# Fitting a nanobody to a TlpA family reductase

How can a binder cover nonpolar side chains while satisfying the charges and backbone groups among them? Burying a greasy surface is favorable, but polar groups stripped of water need new partners. This site on a TlpA family protein disulfide reductase from Rhodoplanes poses that problem.

Target sequence: MLLAALTAPGGAVARETETRLLPWSGGTPPGVALDTLAGDRIDLASLHGRPVLLHFFATWCEPCRDELSGLRDFALRNDHLTVLAVDVGEVDLRVRRFVTAIGWTAPVLLDRDRAVARGFGVAALPTTIALDAALRPRLVAEGDLDWRDPVVTEPIVALATKTPDRRTPACNDATC

Starting nanobody: EVQLVESGGGLVQAGGSLRLSCVASGIDLRKSTMAWYRQPPGNERDWVATISLGFTSAADSVKGRFTVSRDNAKNTLYLQMNSLEPEDTATYYCWDFFRDIWGQGTLVTVSS

The predicted pose of the binder on its target:
Amino acid sequence: MLLAALTAPGGAVARETETRLLPWSGGTPPGVALDTLAGDRIDLASLHGRPVLLHFFATWCEPCRDELSGLRDFALRNDHLTVLAVDVGEVDLRVRRFVTAIGWTAPVLLDRDRAVARGFGVAALPTTIALDAALRPRLVAEGDLDWRDPVVTEPIVALATKTPDRRTPACNDATC
Amino acid sequence: EVQLVESGGGLVQAGGSLRLSCVASGIDLRKSTMAWYRQPPGNERDWVATISLGFTSAADSVKGRFTVSRDNAKNTLYLQMNSLEPEDTATYYCWDFFRDIWGQGTLVTVSS
């Protein structure tokens, strides 16, 4: 009876590589005002009006490297979302070399002292936090995601406040 | 207060194995990103391996030989070191990545 008693001991690898997108259950997030690799500065509060993905990564994080090209392609297909990569605790030159090598095109924020990551309760890399258009956190994933998988992408895209292609109700511009 | 205490270092012959432990207090390792670093004599600290939620990562110089793991019930981080080489001689530190907190280190000496 070799397989019958196979409860794995302990929970040392409780993260079995399956990543799930979960509702946000953390507290009020911190303010975010960070330098970018481009040399300007982004204040998250100035980005309300569109959903924001905060994607926390580091250059030593192999799943982060594998995931970022898929996330880049997702971002290019979904211009109604703002995608921000947030590097945690690394020097600018290392980050620049890394994102250039993978062809990353969205803004890269520098969380040099890890304070933004800690304020969001980020304890693992990669971590993705999806904010709605009012910048309220709605979804979180600890671990890499398959950005081609509708189970992942549809809940995130649904956060967008869609404006109908028409500026007025279909029944009429003035008579509804 | 967060504390990290390493142990398990010692003298070992080349080709041998050791398992280092890092006992954490004041934090819950289930939700932590932890790393091992080493400082060879006369040199700077080098990254060895990291464990986070759902993955581990290791430096090229130790891939296939070193494995990082944790035991959540004991709140302890491990580094299993196999096929040790004299170049692995160093003081080994555990580190809480997001809190930037270090242990005191444990010395590993690999003799040829």

Every verdict on binding comes from a predicted score, and structures too are computed, not measured. Numbering is sequential along each chain, without an antibody scheme. All swaps are in the binder, and each mutant is compared with the reference, the best design so far.

## 1. L53F + F55Y + F98L

Problem: What follows from L53F + F55Y in CDR2 with F98L in CDR3?

Solution: A predicted loss. In the reference, L53 touches target A124, F55 covers target W60, C61 and P63, and F98 nestles among target V88, A117 and V122 through L125. Leucine may underfill that hollow, but the mutant has no reliable pose to inspect.

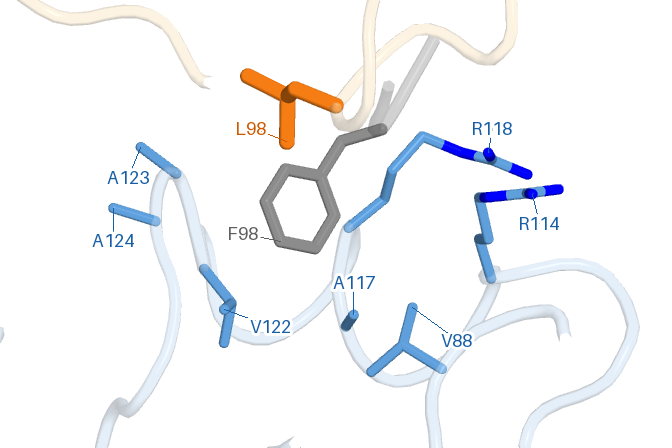
F98L, with the old side chain gray, the new orange, and target residues including V88, A117 and V122 blue. Dashes in these pictures mark polar contacts in a single prediction; the description keeps to bonds found in a majority of the models.

## 2. L53S + F98L

Problem: How does F98L fare with L53S instead?

Solution: It is inferior by the score, and its placement is uncertain. Both swaps shrink side chains that touch the target, plausibly burying less nonpolar surface.

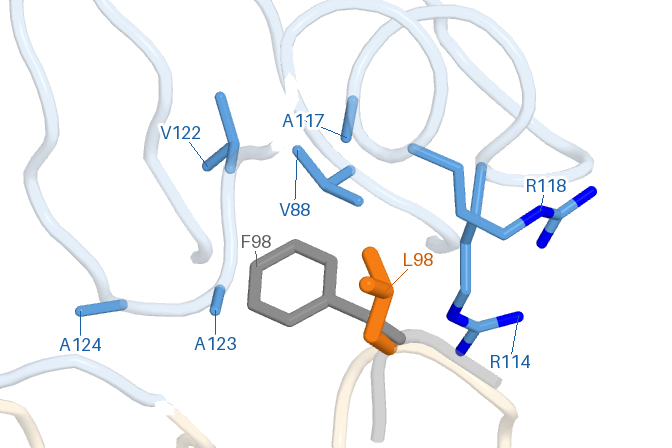
F98L beside target V88, A117 and A124.

## 3. L53I + S57G

Problem: What does L53I + S57G do in CDR2?

Solution: The predicted effect is negative. Glycine lacks the hydroxyl available for S57's hydrogen bond to the target W60 backbone, and isoleucine reshapes the side chain facing target A124. Without a trustworthy pose, either could be responsible.

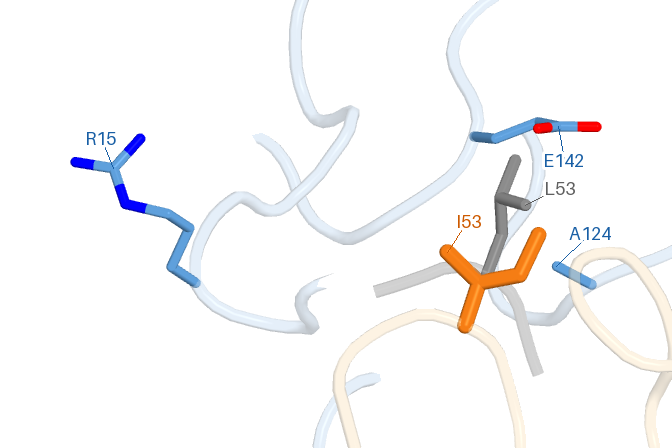
L53I near target A124 and E142.

## 4. W95Y + R99F

Problem: Suppose CDR3 takes W95Y + R99F?

Solution: This brings a predicted gain and becomes the reference. Where W95 rests against target R114, Y95 hydrogen-bonds to it. R99 has no stable partner, whereas F99 lies against target R118. Removing a positive charge near these arginines may help too, although binder W47 loses target W60 and binder F97 loses target L125.

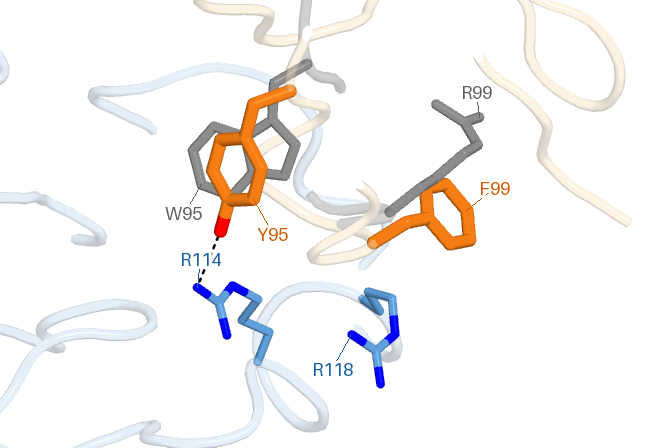
W95Y + R99F with target R114 and R118.

## 5. K31L + T33M + F97Y

Problem: What comes of K31L + T33M in CDR1 with F97Y in CDR3?

Solution: A large predicted loss, with no dependable pose. Leucine cannot keep K31's salt bridge to target E142, and methionine lacks T33's hydroxyl near the target A123 backbone. Tyrosine adds a polar group where F97 meets target W60 and V88. Any of these might contribute.

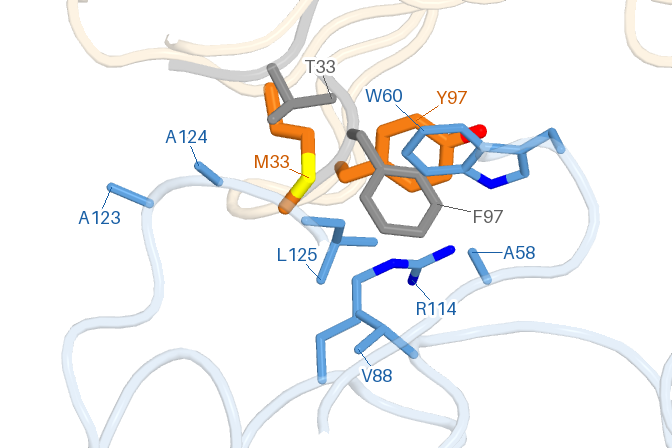
T33M + F97Y among target W60, V88 and A123.

## 6. S52E + F97W

Problem: How do a new charge and a larger ring, S52E + F97W, compare?

Solution: The mutant is far inferior by the score and cannot be placed reliably. S52 only grazes target A124 and L125, which offer glutamate no countercharge. Tryptophan may also suit F97's site less well.

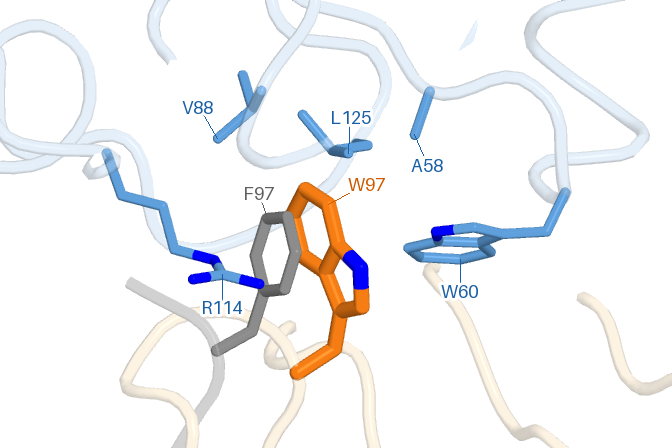
F97W near target W60, V88 and R114.

## 7. K31R + F55Y

Problem: What about the conservative pair K31R + F55Y?

Solution: A large predicted gain makes this the reference. R31 keeps the salt bridge to target E142, adding contact with target A123 and a hydrogen bond to the target G121 backbone, plausibly through its broader guanidinium group. Y55 retains target P63 but gives up W60 and C61. The binder shifts, with F97 regaining target L125 and T33 leaving target W60, so neither swap earns sole credit.

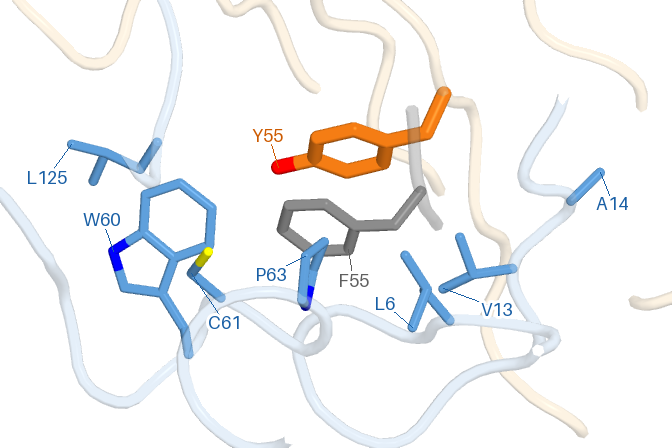
F55Y near target W60, C61 and P63.

## 8. R31F + F98L + F99N

Problem: Where does R31F + F98L + F99N lead?

Solution: Its predicted effect is strongly negative, and the pose is unresolved. Phenylalanine cannot supply R31's polar bonds, while CDR3 surrenders the rings that fill the hollow and cover target R118. These costs probably add up.

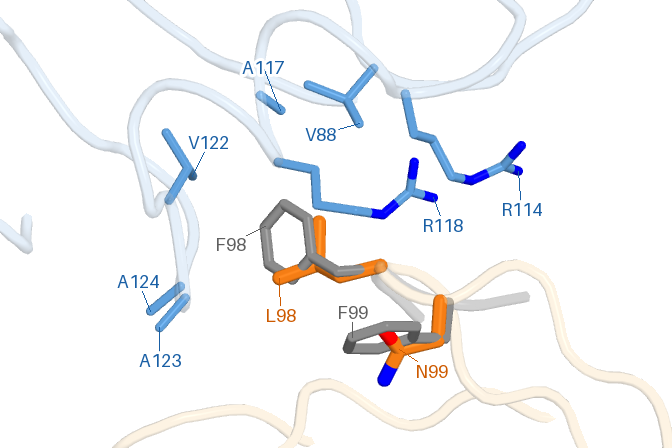
F98L + F99N beside target V88, R118 and V122.

## 9. T33I + S52N

Problem: What happens when T33I + S52N replaces two small hydroxyl residues?

Solution: The mutant is superior by the score and carries forward. I33 trades threonine's hydrogen bond to the target A123 backbone for nonpolar contact with target W60, A124 and L125. N52 bonds to the target L125 backbone, perhaps because it reaches farther than serine. The pose adjusts, and binder Y55 gains a hydrogen bond to target D144.

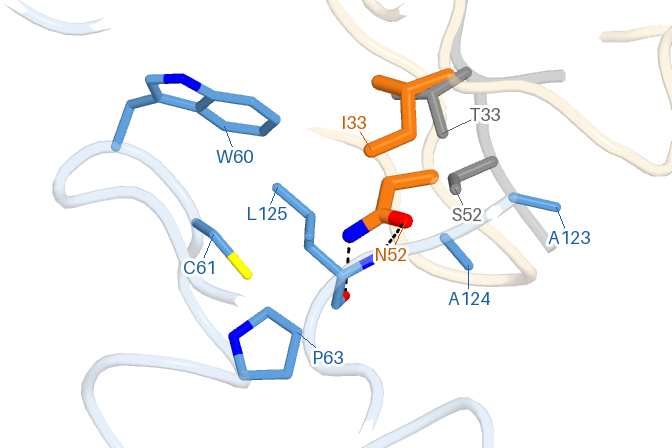
T33I + S52N with target W60, A124 and L125.

## 10. R30S + L53R + S57D

Problem: How does rearranging charge with R30S + L53R + S57D turn out?

Solution: The predicted effect is positive, and all three swaps enter the reference. R53 preserves leucine's packing against target A124 and E142 and adds a salt bridge to E142, the likeliest benefit. Position 30 has no lasting contact either way. Nor does S57 by now, and D57 sits near the like charge of target E62, so it may merely be tolerated.

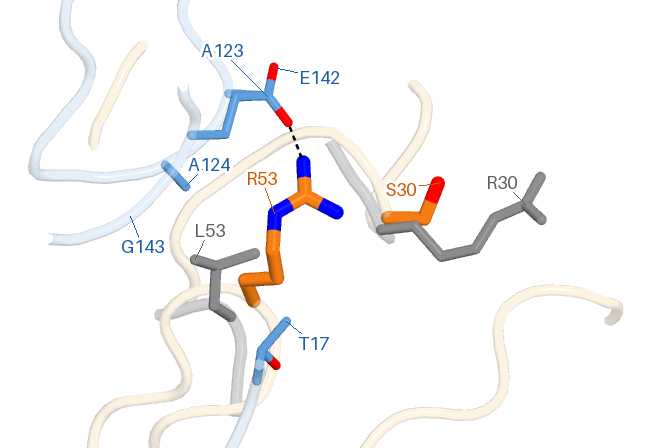
L53R + R30S, with target A124 and E142 in view.

## 11. S32V + T56N + F98M

Problem: What results from one swap per CDR, S32V + T56N + F98M?

Solution: There is a large predicted loss. Position 32 still skims target A123, and 56 remains unengaged. M98 keeps target V88, A117 and V122 but loses A123 through L125, suggesting that a flexible chain cannot replace the broad ring. As the binder moves, R53 loses packing against target E142, and F97 against target L125.

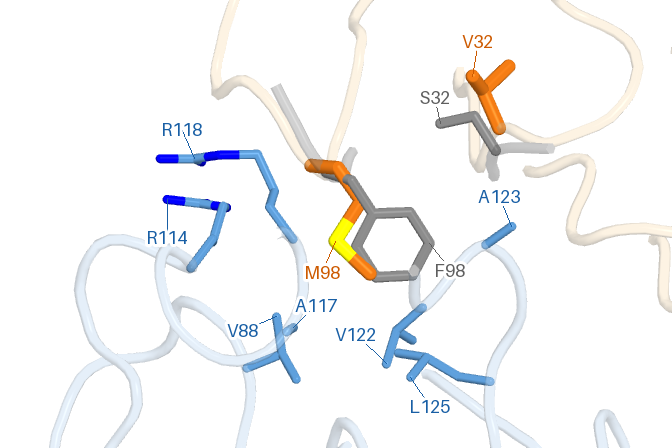
F98M + S32V near target V88, V122 and A123.

## 12. I33F + F99R

Problem: What if I33F accompanies the reversion F99R?

Solution: By the score, this is far inferior, and no clear pose emerges. A ring may crowd I33's place beside target W60, while arginine returns positive charge to where F99 meets target R118.

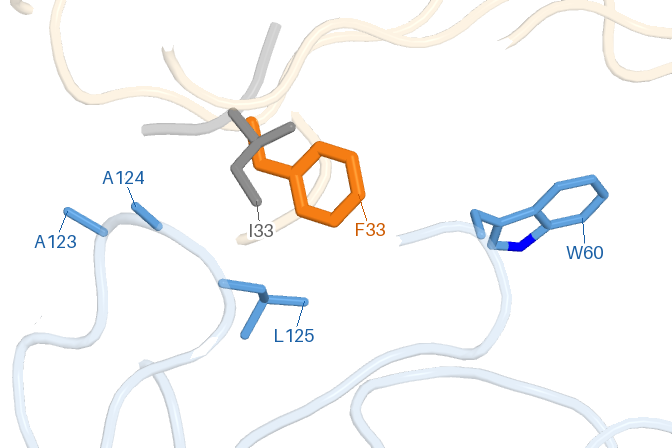
I33F beside target W60, A124 and L125.

## 13. G54H + D100Y

Problem: How do rings in CDR2 and CDR3, G54H + D100Y, fare?

Solution: The predicted loss is large. Tyrosine cannot reproduce D100's salt bridge to target R114, and histidine adds bulk where G54 brushes target E16. With the pose uncertain, both explanations are tentative.

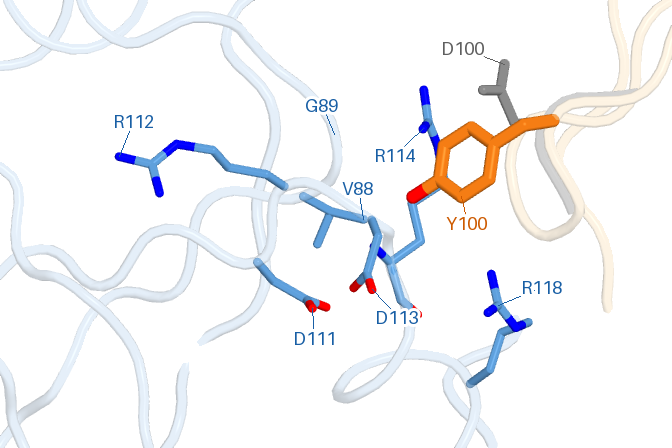
D100Y, overlaid on the reference pose, near target R114 and R118.

## 14. S32M + F97W + D100K

Problem: What should we expect of S32M + F97W + D100K?

Solution: A strongly negative predicted effect. Packing does not explain it: M32 now rests on target A123, and W97 keeps phenylalanine's contacts while adding packing against target R114. However, K100 replaces the salt bridge to R114 with a like charge, which may outweigh those additions.

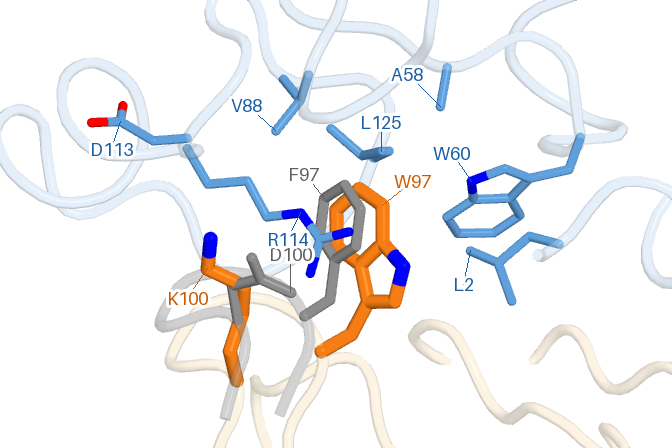
F97W + D100K with target W60, V88 and R114.

## 15. S32R + T50Y

Problem: What does enlarging two peripheral residues, S32R + T50Y, do?

Solution: It proves inferior by the score. Y50 engages target W60 more fully than threonine, while R32 remains marginal. The pose moves, adding some contacts but costing binder R31 its bond to target G121 and binder F97 its contact with target L125. That exchange may be unfavorable.

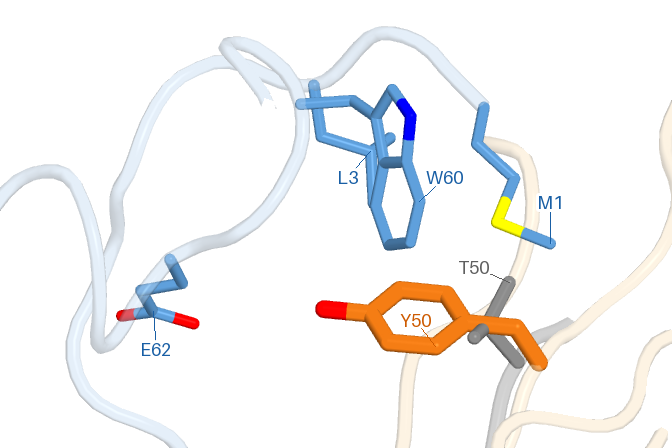
T50Y near target W60 and E62.

## 16. I33F + F98V

Problem: What if I33F + F98V adds a ring to CDR1 and removes one from CDR3?

Solution: A large predicted loss follows, without a credible pose. Valine is probably too small for F98's hollow, and phenylalanine may be too large for I33's niche.

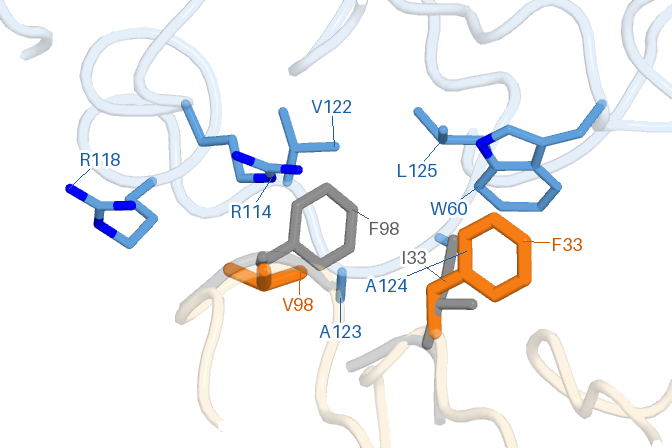
F98V + I33F, overlaid on the reference pose, near target W60, V122 and L125.

## What the target asks of a binder

Mutant 10 is the best overall, far superior to the start by the score, with a confidently modelled interface. It carries R30S + K31R + T33I + S52N + L53R + F55Y + S57D + W95Y + R99F.

Final sequence: EVQLVESGGGLVQAGGSLRLSCVASGIDLSRSIMAWYRQPPGNERDWVATINRGYTDAADSVKGRFTVSRDNAKNTLYLQMNSLEPEDTATYYCYDFFFDIWGQGTLVTVSS

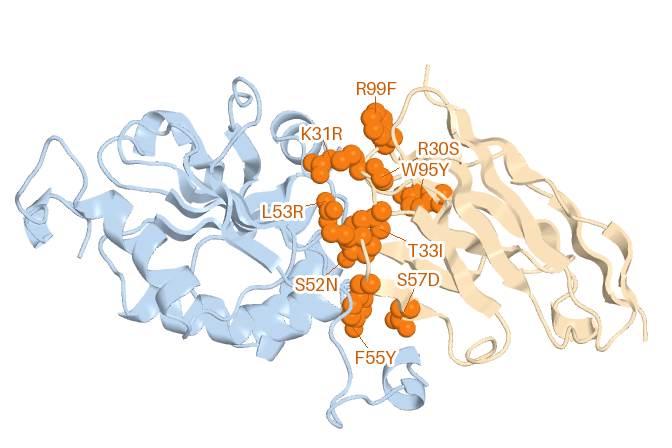
The whole complex, with the target pale blue, the binder pale orange and changed side chains as orange spheres.

Because swaps always come in groups, individual preferences are inferences. The predictions favor a nonpolar center of binder I33, F97 and F98 against target W60, V88 and V122 through L125. Around it, they favor arginines at 31 and 53 for target E142, an amide at 52 for the target backbone, and Y55 against target P63. Binder Y95 and D100 give target R114 a hydrogen bond and a countercharge, while an aromatic 99 covers target R118.

The predictions disfavor designs that remove the ring at 98 or 99, enlarge 97, put methionine or phenylalanine at 33, or abandon the acid at 100. They favor matched shape and charge over added bulk.